Edits to a minibinder against archaeal ribosomal protein L30e

The target is the archaeal 50S ribosomal protein L30e: MVDISRALRTAAKTGSVQFGYKETSDAVSDEEAEAVILARNMPDKHREGVLEAADEHRVPIVEFPGTNVELGPALGEPFSVSAAAILDPGESDILEAAKRSA

The starting minibinder is: SEEEELEAGLPEEERRNWRLSMRNFREYAERRGGRVSERTLDNLARNNREDGISEELIEAKIRIHRAYVEALRRERAAQ

The two are predicted to dock like this:
Amino acid sequence: MVDISRALRTAAKTGSVQFGYKETSDAVSDEEAEAVILARNMPDKHREGVLEAADEHRVPIVEFPGTNVELGPALGEPFSVSAAAILDPGESDILEAAKRSA
Amino acid sequence: SEEEELEAGLPEEERRNWRLSMRNFREYAERRGGRVSERTLDNLARNNREDGISEELIEAKIRIHRAYVEALRRERAAQ
């Protein structure tokens, strides 16, 4: 079983993660994202856009069980994060969580 | 305080997120001894804007955070 918060922290420390709606959307469209992480309370209009891009580019979605003010700290940042792209999982098993969500 | 007044002006369902967001930043700043980059503040503003937070609230958050960081750095410099 993958501990999502721990996996996210490890990906942020040992891999490469981009965060924010625009950065996540761009990473998916540029085919740089290996997975997308969405907070529970992401605004609907932005969420729909990311989901469509991820489906088109076959990028798996991981639903983070917390809100944007909880996802930020899970990634090691002090600010809210509604969407994040995993570009390089590093030493984390976050992509395993993405497979099980798919 | 300004922080408390801003919180009281929010819809009930948004107040918990406000309190957590303010606390998250303070704890981060404390762990780093007040060493908080401008990039971090820029990312905060951008993400809040994308999430629909008003420019007025974003500016207030940034102002409060800068004041906190300045006070923290002054305390540590006095030790």
């Amino acid at each position: 079983m993958v501990d999502i918060s721990r996996a996210l922290r490890t990906a942020a420390k040992t891999g490469s993660v981009q965060f924010g709606y625009k950065e996540t959307s761009d990473a998916v469209s540029d085919e740089e994202a290996e997975a997308v992480i969405l907070a529970r309370n992401m605004p609907d209009k932005h969420r729909e856009g990311v989901l469509e891009a991820a489906d088109e580019h076959r990028v798996p979605i991981v639903e983070f069980p917390g809100t944007n003010v909880e996802l930020g700290p899970a990634l090691g940042e002090p600010f809210s994060v509604s969407a994040a792209a995993i570009l390089d999982p590093g030493e984390s098993d976050i992509l395993e969580a993405a497979k099980r969500s798919a | 305080s300004e922080e408390e007044e801003l919180e009281a002006g929010l819809p009930e369902e948004e107040r918990r997120n406000w309190r957590l967001s303010m606390r998250n930043f303070r704890e981060y700043a404390e762990r780093r001894g007040g060493r908080v980059s401008e990039r971090t503040l820029d990312n905060l503003a951008r993400n809040n804007r994308e999430d629909g937070i008003s420019e007025e609230l974003i500016e207030a958050k940034i102002r409060i955070h800068r004041a906190y960081v300045e006070a923290l750095r002054r305390e540590r410099a006095a030790q």

Every structure and binding effect here is a computed prediction, not a measurement.

The first mutant, R16A with E27A, is predicted to bind more weakly than the starting design, which remains the incumbent. The binder's Arg16 grazes the target's Glu70, whereas Ala16 makes no lasting contact, nor does position 27 in either form. Losing a positive charge near that glutamate may be the cost.

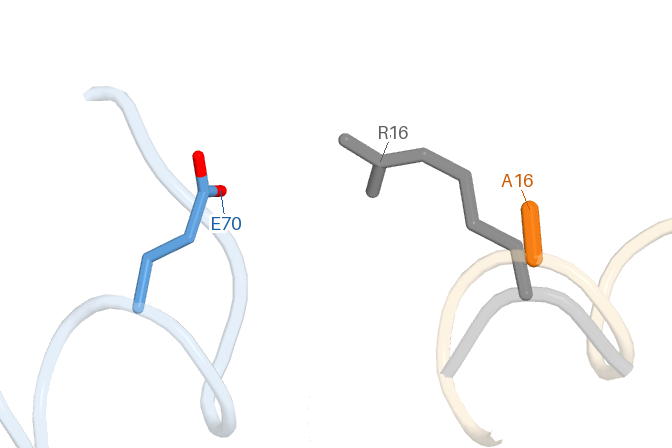
R16A near the target's Glu70, with the old side chain gray, the new one orange and target residues blue. These views use one predicted model apiece and draw its polar contacts as dashes; the text counts only contacts that most of the models share.

With R16E and R46K, predicted affinity decreases. The binder's Lys46 keeps the salt bridge to the target's Glu23 but lacks the arginine's packing against it, and Glu16 gives up the light touch on the target's Glu70. Either loss could matter.

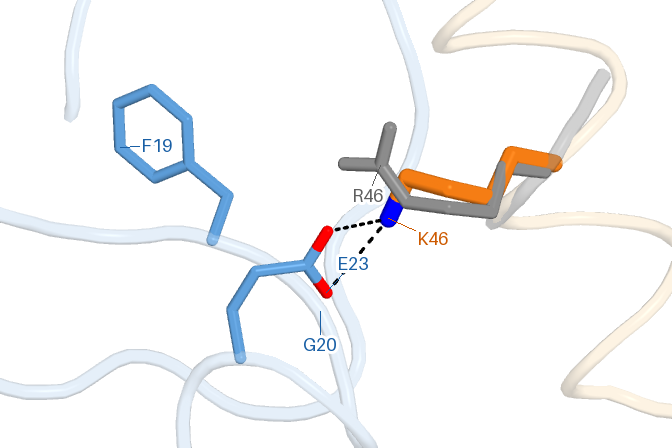
R46K beside the target's Phe19, Gly20 and Glu23.

Combining T40Y and N47H is predicted to diminish binding sharply. In the incumbent, Thr40 rests on the target's Pro78 and Phe79, and Asn47 hydrogen-bonds to the backbone of the target's Ser80. The mutant cannot be placed reliably, so crowding by the two new rings is only a guess.

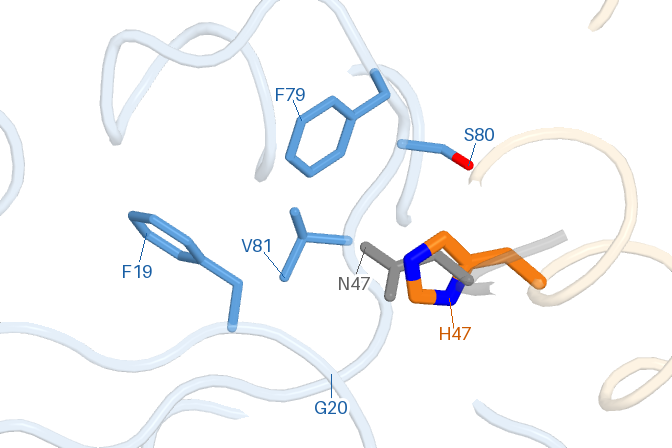
N47H with the target's Phe19, Gly20, Phe79, Ser80 and Val81.

The R16L and R46W mutant is predicted to bind far more weakly. The binder's Trp46 still lies against the target's Glu23, but a neutral indole cannot form the salt bridge. The binder also loses its Asn47 hydrogen bond and its contact at position 16, so the charge may be only part of the story.

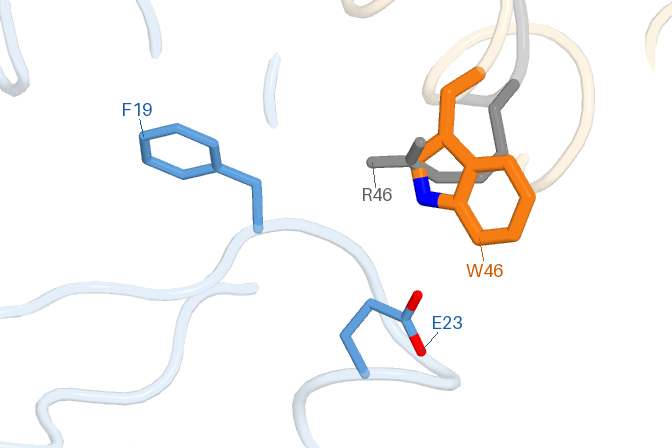
R46W beside the target's Phe19 and Glu23.

For R16K, Y28F and L44V together, predicted affinity decreases steeply. The binder's Phe28 and Val44 still meet the target's Pro78 and Phe79, respectively. However, Lys16 makes no stable contact, Thr40 leaves Phe79, and Asn47 trades its hydrogen bond for packing. These modest shifts do not readily explain so large a drop.

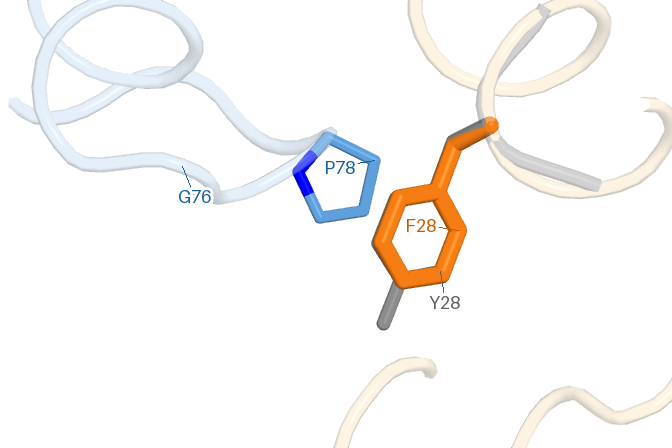
Y28F near the target's Gly76 and Pro78.

Introducing R16S, N43Q and E50L is predicted to diminish binding greatly. The incumbent's Asn43 sits on the target's Phe79, and its Glu50 hydrogen-bonds to the backbone of the target's Tyr21 and Lys22. A leucine side chain cannot make those bonds, a plausible cause, though the model finds no trustworthy arrangement for this mutant.

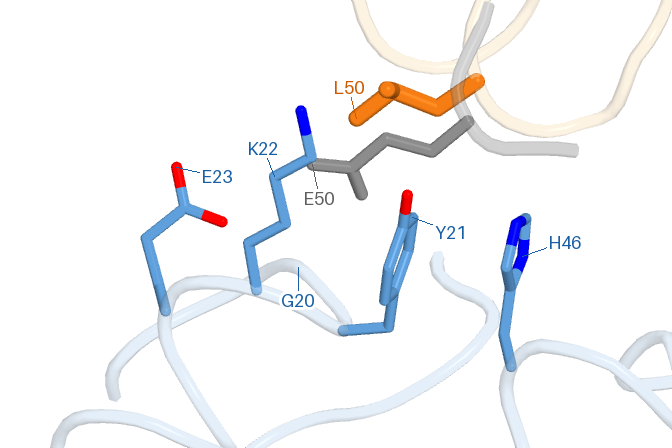
E50L with the target's Gly20, Tyr21, Lys22, Glu23 and His46.

The mutant carrying L44A, N47M and R73K is predicted to bind more tightly, and becomes the incumbent. Where the binder's Asn47 made a backbone hydrogen bond, Met47 spreads across the target's Phe19, Gly20, Phe79 and Ser80. A flexible, nonpolar side chain should suit this aromatic patch, though the edit is not tested alone. The binder's Ala44 still reaches Phe79, its Asp51 gains a hydrogen bond to Ser80, and its position 73 stays off the interface.

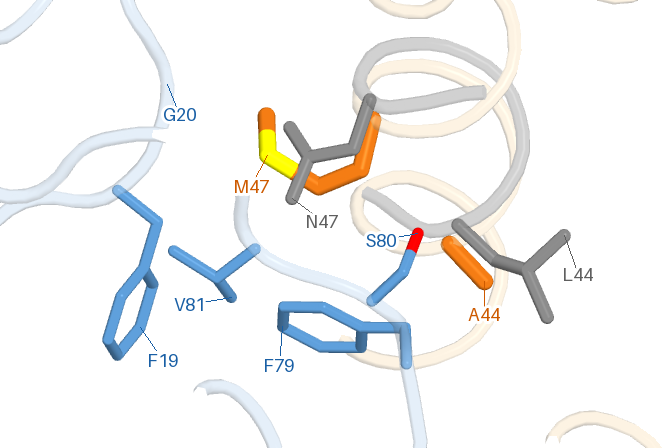
N47M and L44A with the target's Phe19, Gly20, Phe79, Ser80 and Val81.

Adding N17D and D51L is predicted to boost binding, and both edits carry forward into a new incumbent. The binder's Asp17 lies against the target's Val69 as the asparagine did. Its Leu51 only brushes the target's Asn68, Ser80 and Ser82, to which Asp51 was hydrogen-bonded. The contacts do not explain the gain, although those bonds may scarcely have repaid the cost of stripping water from a carboxylate.

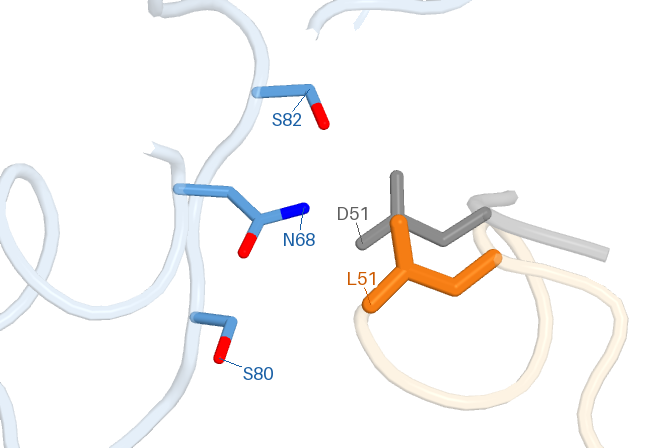
D51L beside the target's Asn68, Ser80 and Ser82.

Reverting two positions with A44L and L51D leaves predicted affinity about the same, and the incumbent stays. The binder's Asp51 recovers its hydrogen bonds, and Leu44 meets the target's Phe79. Unless the effects cancel, neither choice matters much, which points tentatively to Met47 and Asp17 as sources of the earlier gains.

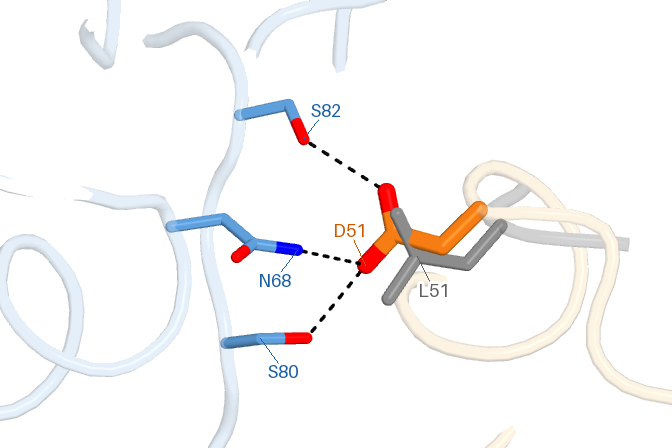
L51D beside the target's Asn68, Ser80 and Ser82.

L20A, I58V and E59A together make little difference to predicted binding, so they are not kept. The binder's Ala20 still contacts the target's Val69, suggesting that a methyl group suffices there. Binder positions 58 and 59 make no lasting contact before or after.

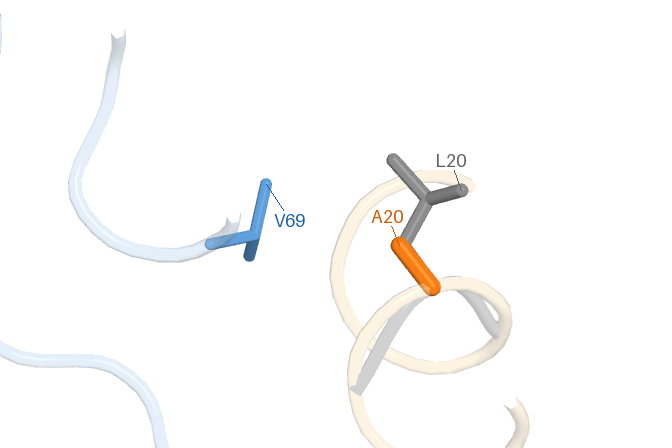
L20A next to the target's Val69.

With Y28Q and R46Q, the binder is predicted to bind much more weakly. Its Gln28 stays on the target's Pro78 and adds a hydrogen bond to the Gly76 backbone, while its Arg32 gains a salt bridge to the target's Glu77. But Gln46 merely skims the target's Glu23, giving up the salt bridge and the hydrogen bond that the incumbent's Arg46 makes to the target's Phe19 backbone. The new polar contacts apparently cannot replace the arginine, the aromatic ring, or both.

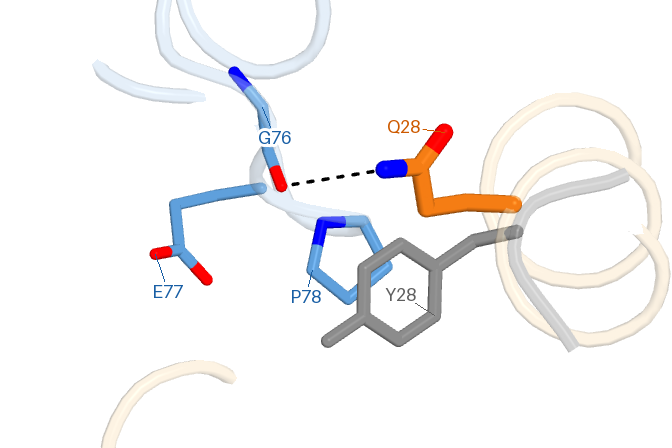
Y28Q with the target's Gly76, Glu77 and Pro78.

Predicted affinity decreases markedly for Y28M, A44L and L51V. The binder's Met28 still touches the target's Pro78, Leu44 meets Phe79, and Val51 lightly contacts Asn68 and Ser82. Since Leu44 was tolerated earlier, suspicion falls on the other edits. Methionine lacks a flat ring to stack on proline, and beta-branched valine is a poorer helix former than leucine.

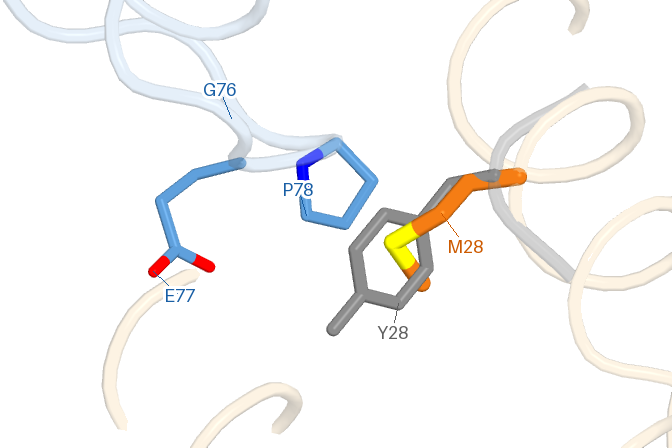
Y28M with the target's Gly76, Glu77 and Pro78.

The pair E50V and L51M is predicted to diminish binding severely. The binder's Val50 still touches the target's Tyr21 but loses the glutamate's hydrogen bond to that backbone and its contact with Gly20. Met51 shifts to the target's Pro43, and the binder's Arg46 loses its bond to Phe19. The glutamate may help hold this whole stretch in register.

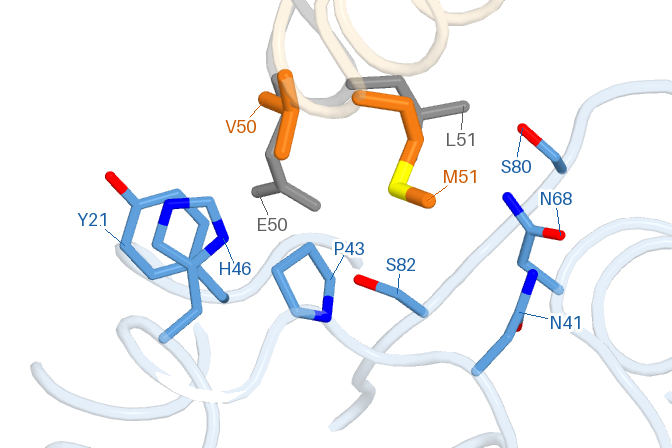
E50V and L51M with the target's Tyr21, Asn41, Pro43, His46, Asn68, Ser80 and Ser82.

A mutant with L20G, N43D and E50K is predicted to bind far more weakly. The binder's Lys50 turns a like-charge approach to the target's Glu23 into a salt bridge, but forfeits the hydrogen bond to the Tyr21 backbone, which may matter more. The other edits could also hurt: glycine at binder position 20 hardly reaches the target's Val69 and may loosen its helix, while Asp43 puts a charge against the target's Phe79.

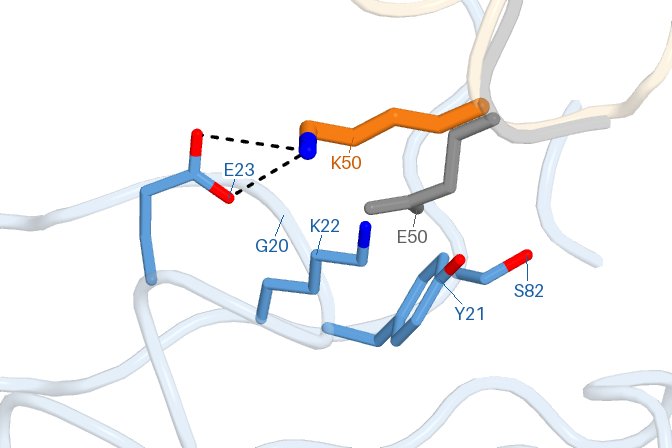
E50K with the target's Gly20, Tyr21, Lys22, Glu23 and Ser82.

When L20K, R26E and Y28F are combined, predicted affinity decreases. The binder's Lys20 and Phe28 keep their contacts with the target's Val69 and Pro78, and position 26 stays clear of the target, so the contacts offer no explanation. Both mutants containing Phe28 fare worse, hinting that the tyrosine hydroxyl helps.

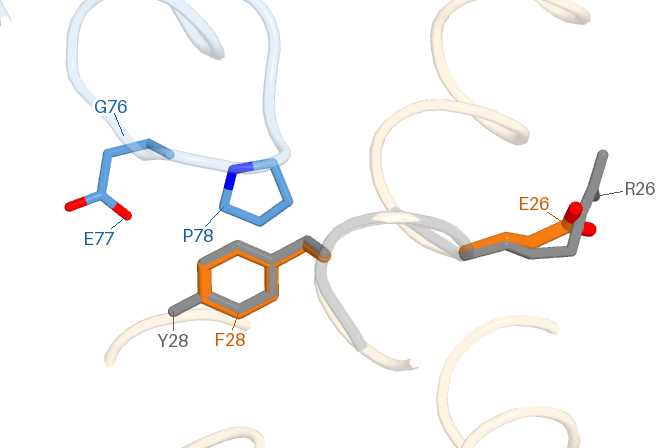
Y28F and R26E, with the target's Gly76, Glu77 and Pro78.

The edits R35P, A44L and V69I leave predicted binding essentially unchanged, and the incumbent stands. Binder positions 35 and 69 do not engage the target. Leu44 contacts the target's Phe79 as alanine does, and the binder's Thr40 regains that ring without evident benefit.

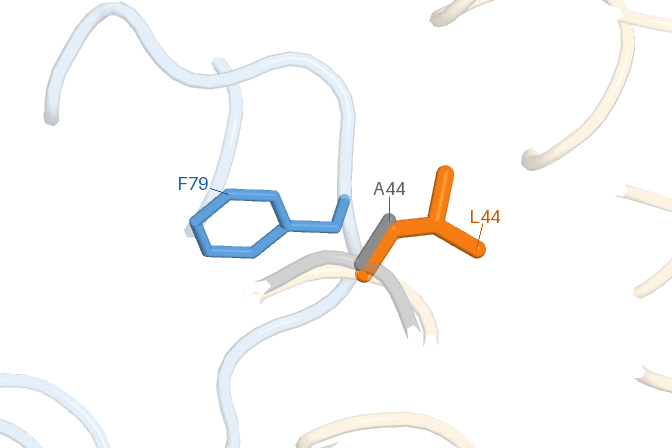
A44L next to the target's Phe79.

The best design overall carries N17D, L44A, N47M, D51L and R73K, and is predicted to bind more tightly than the start, with a confidently modeled interface: SEEEELEAGLPEEERRDWRLSMRNFREYAERRGGRVSERTLDNAARMNRELGISEELIEAKIRIHRAYVEALKRERAAQ

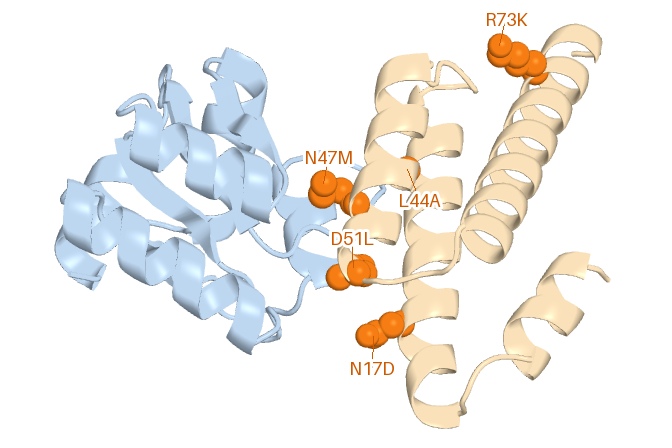
The final complex, with the target pale blue, the binder pale orange and side chains that differ from the start as orange spheres.

The predictions favor a binder that covers the target's Phe19, Gly20 and Phe79 with a flexible, nonpolar side chain such as Met47, flanked by Asn43 and either alanine or leucine at 44. They favor Arg46 to pair with the target's Glu23, Glu50 to accept a backbone hydrogen bond from the target's Tyr21, and Tyr28 against the target's Pro78, alongside Phe25 and Thr40. Around the target's Val69, the preferred design has Asp17, a backbone hydrogen bond from Asn24, and leucine or alanine at 20. Binder position 51 appears to accept leucine or aspartate.

Because edits come in groups, the warnings are inferences too. Every mutant replacing the binder's Arg16, Tyr28, Arg46 or Glu50 is predicted to bind more weakly, so these are best left alone. The predictions also discourage adding rings at 40 and 47 together, and trading existing contacts for a new salt bridge on the assumption that it will compensate.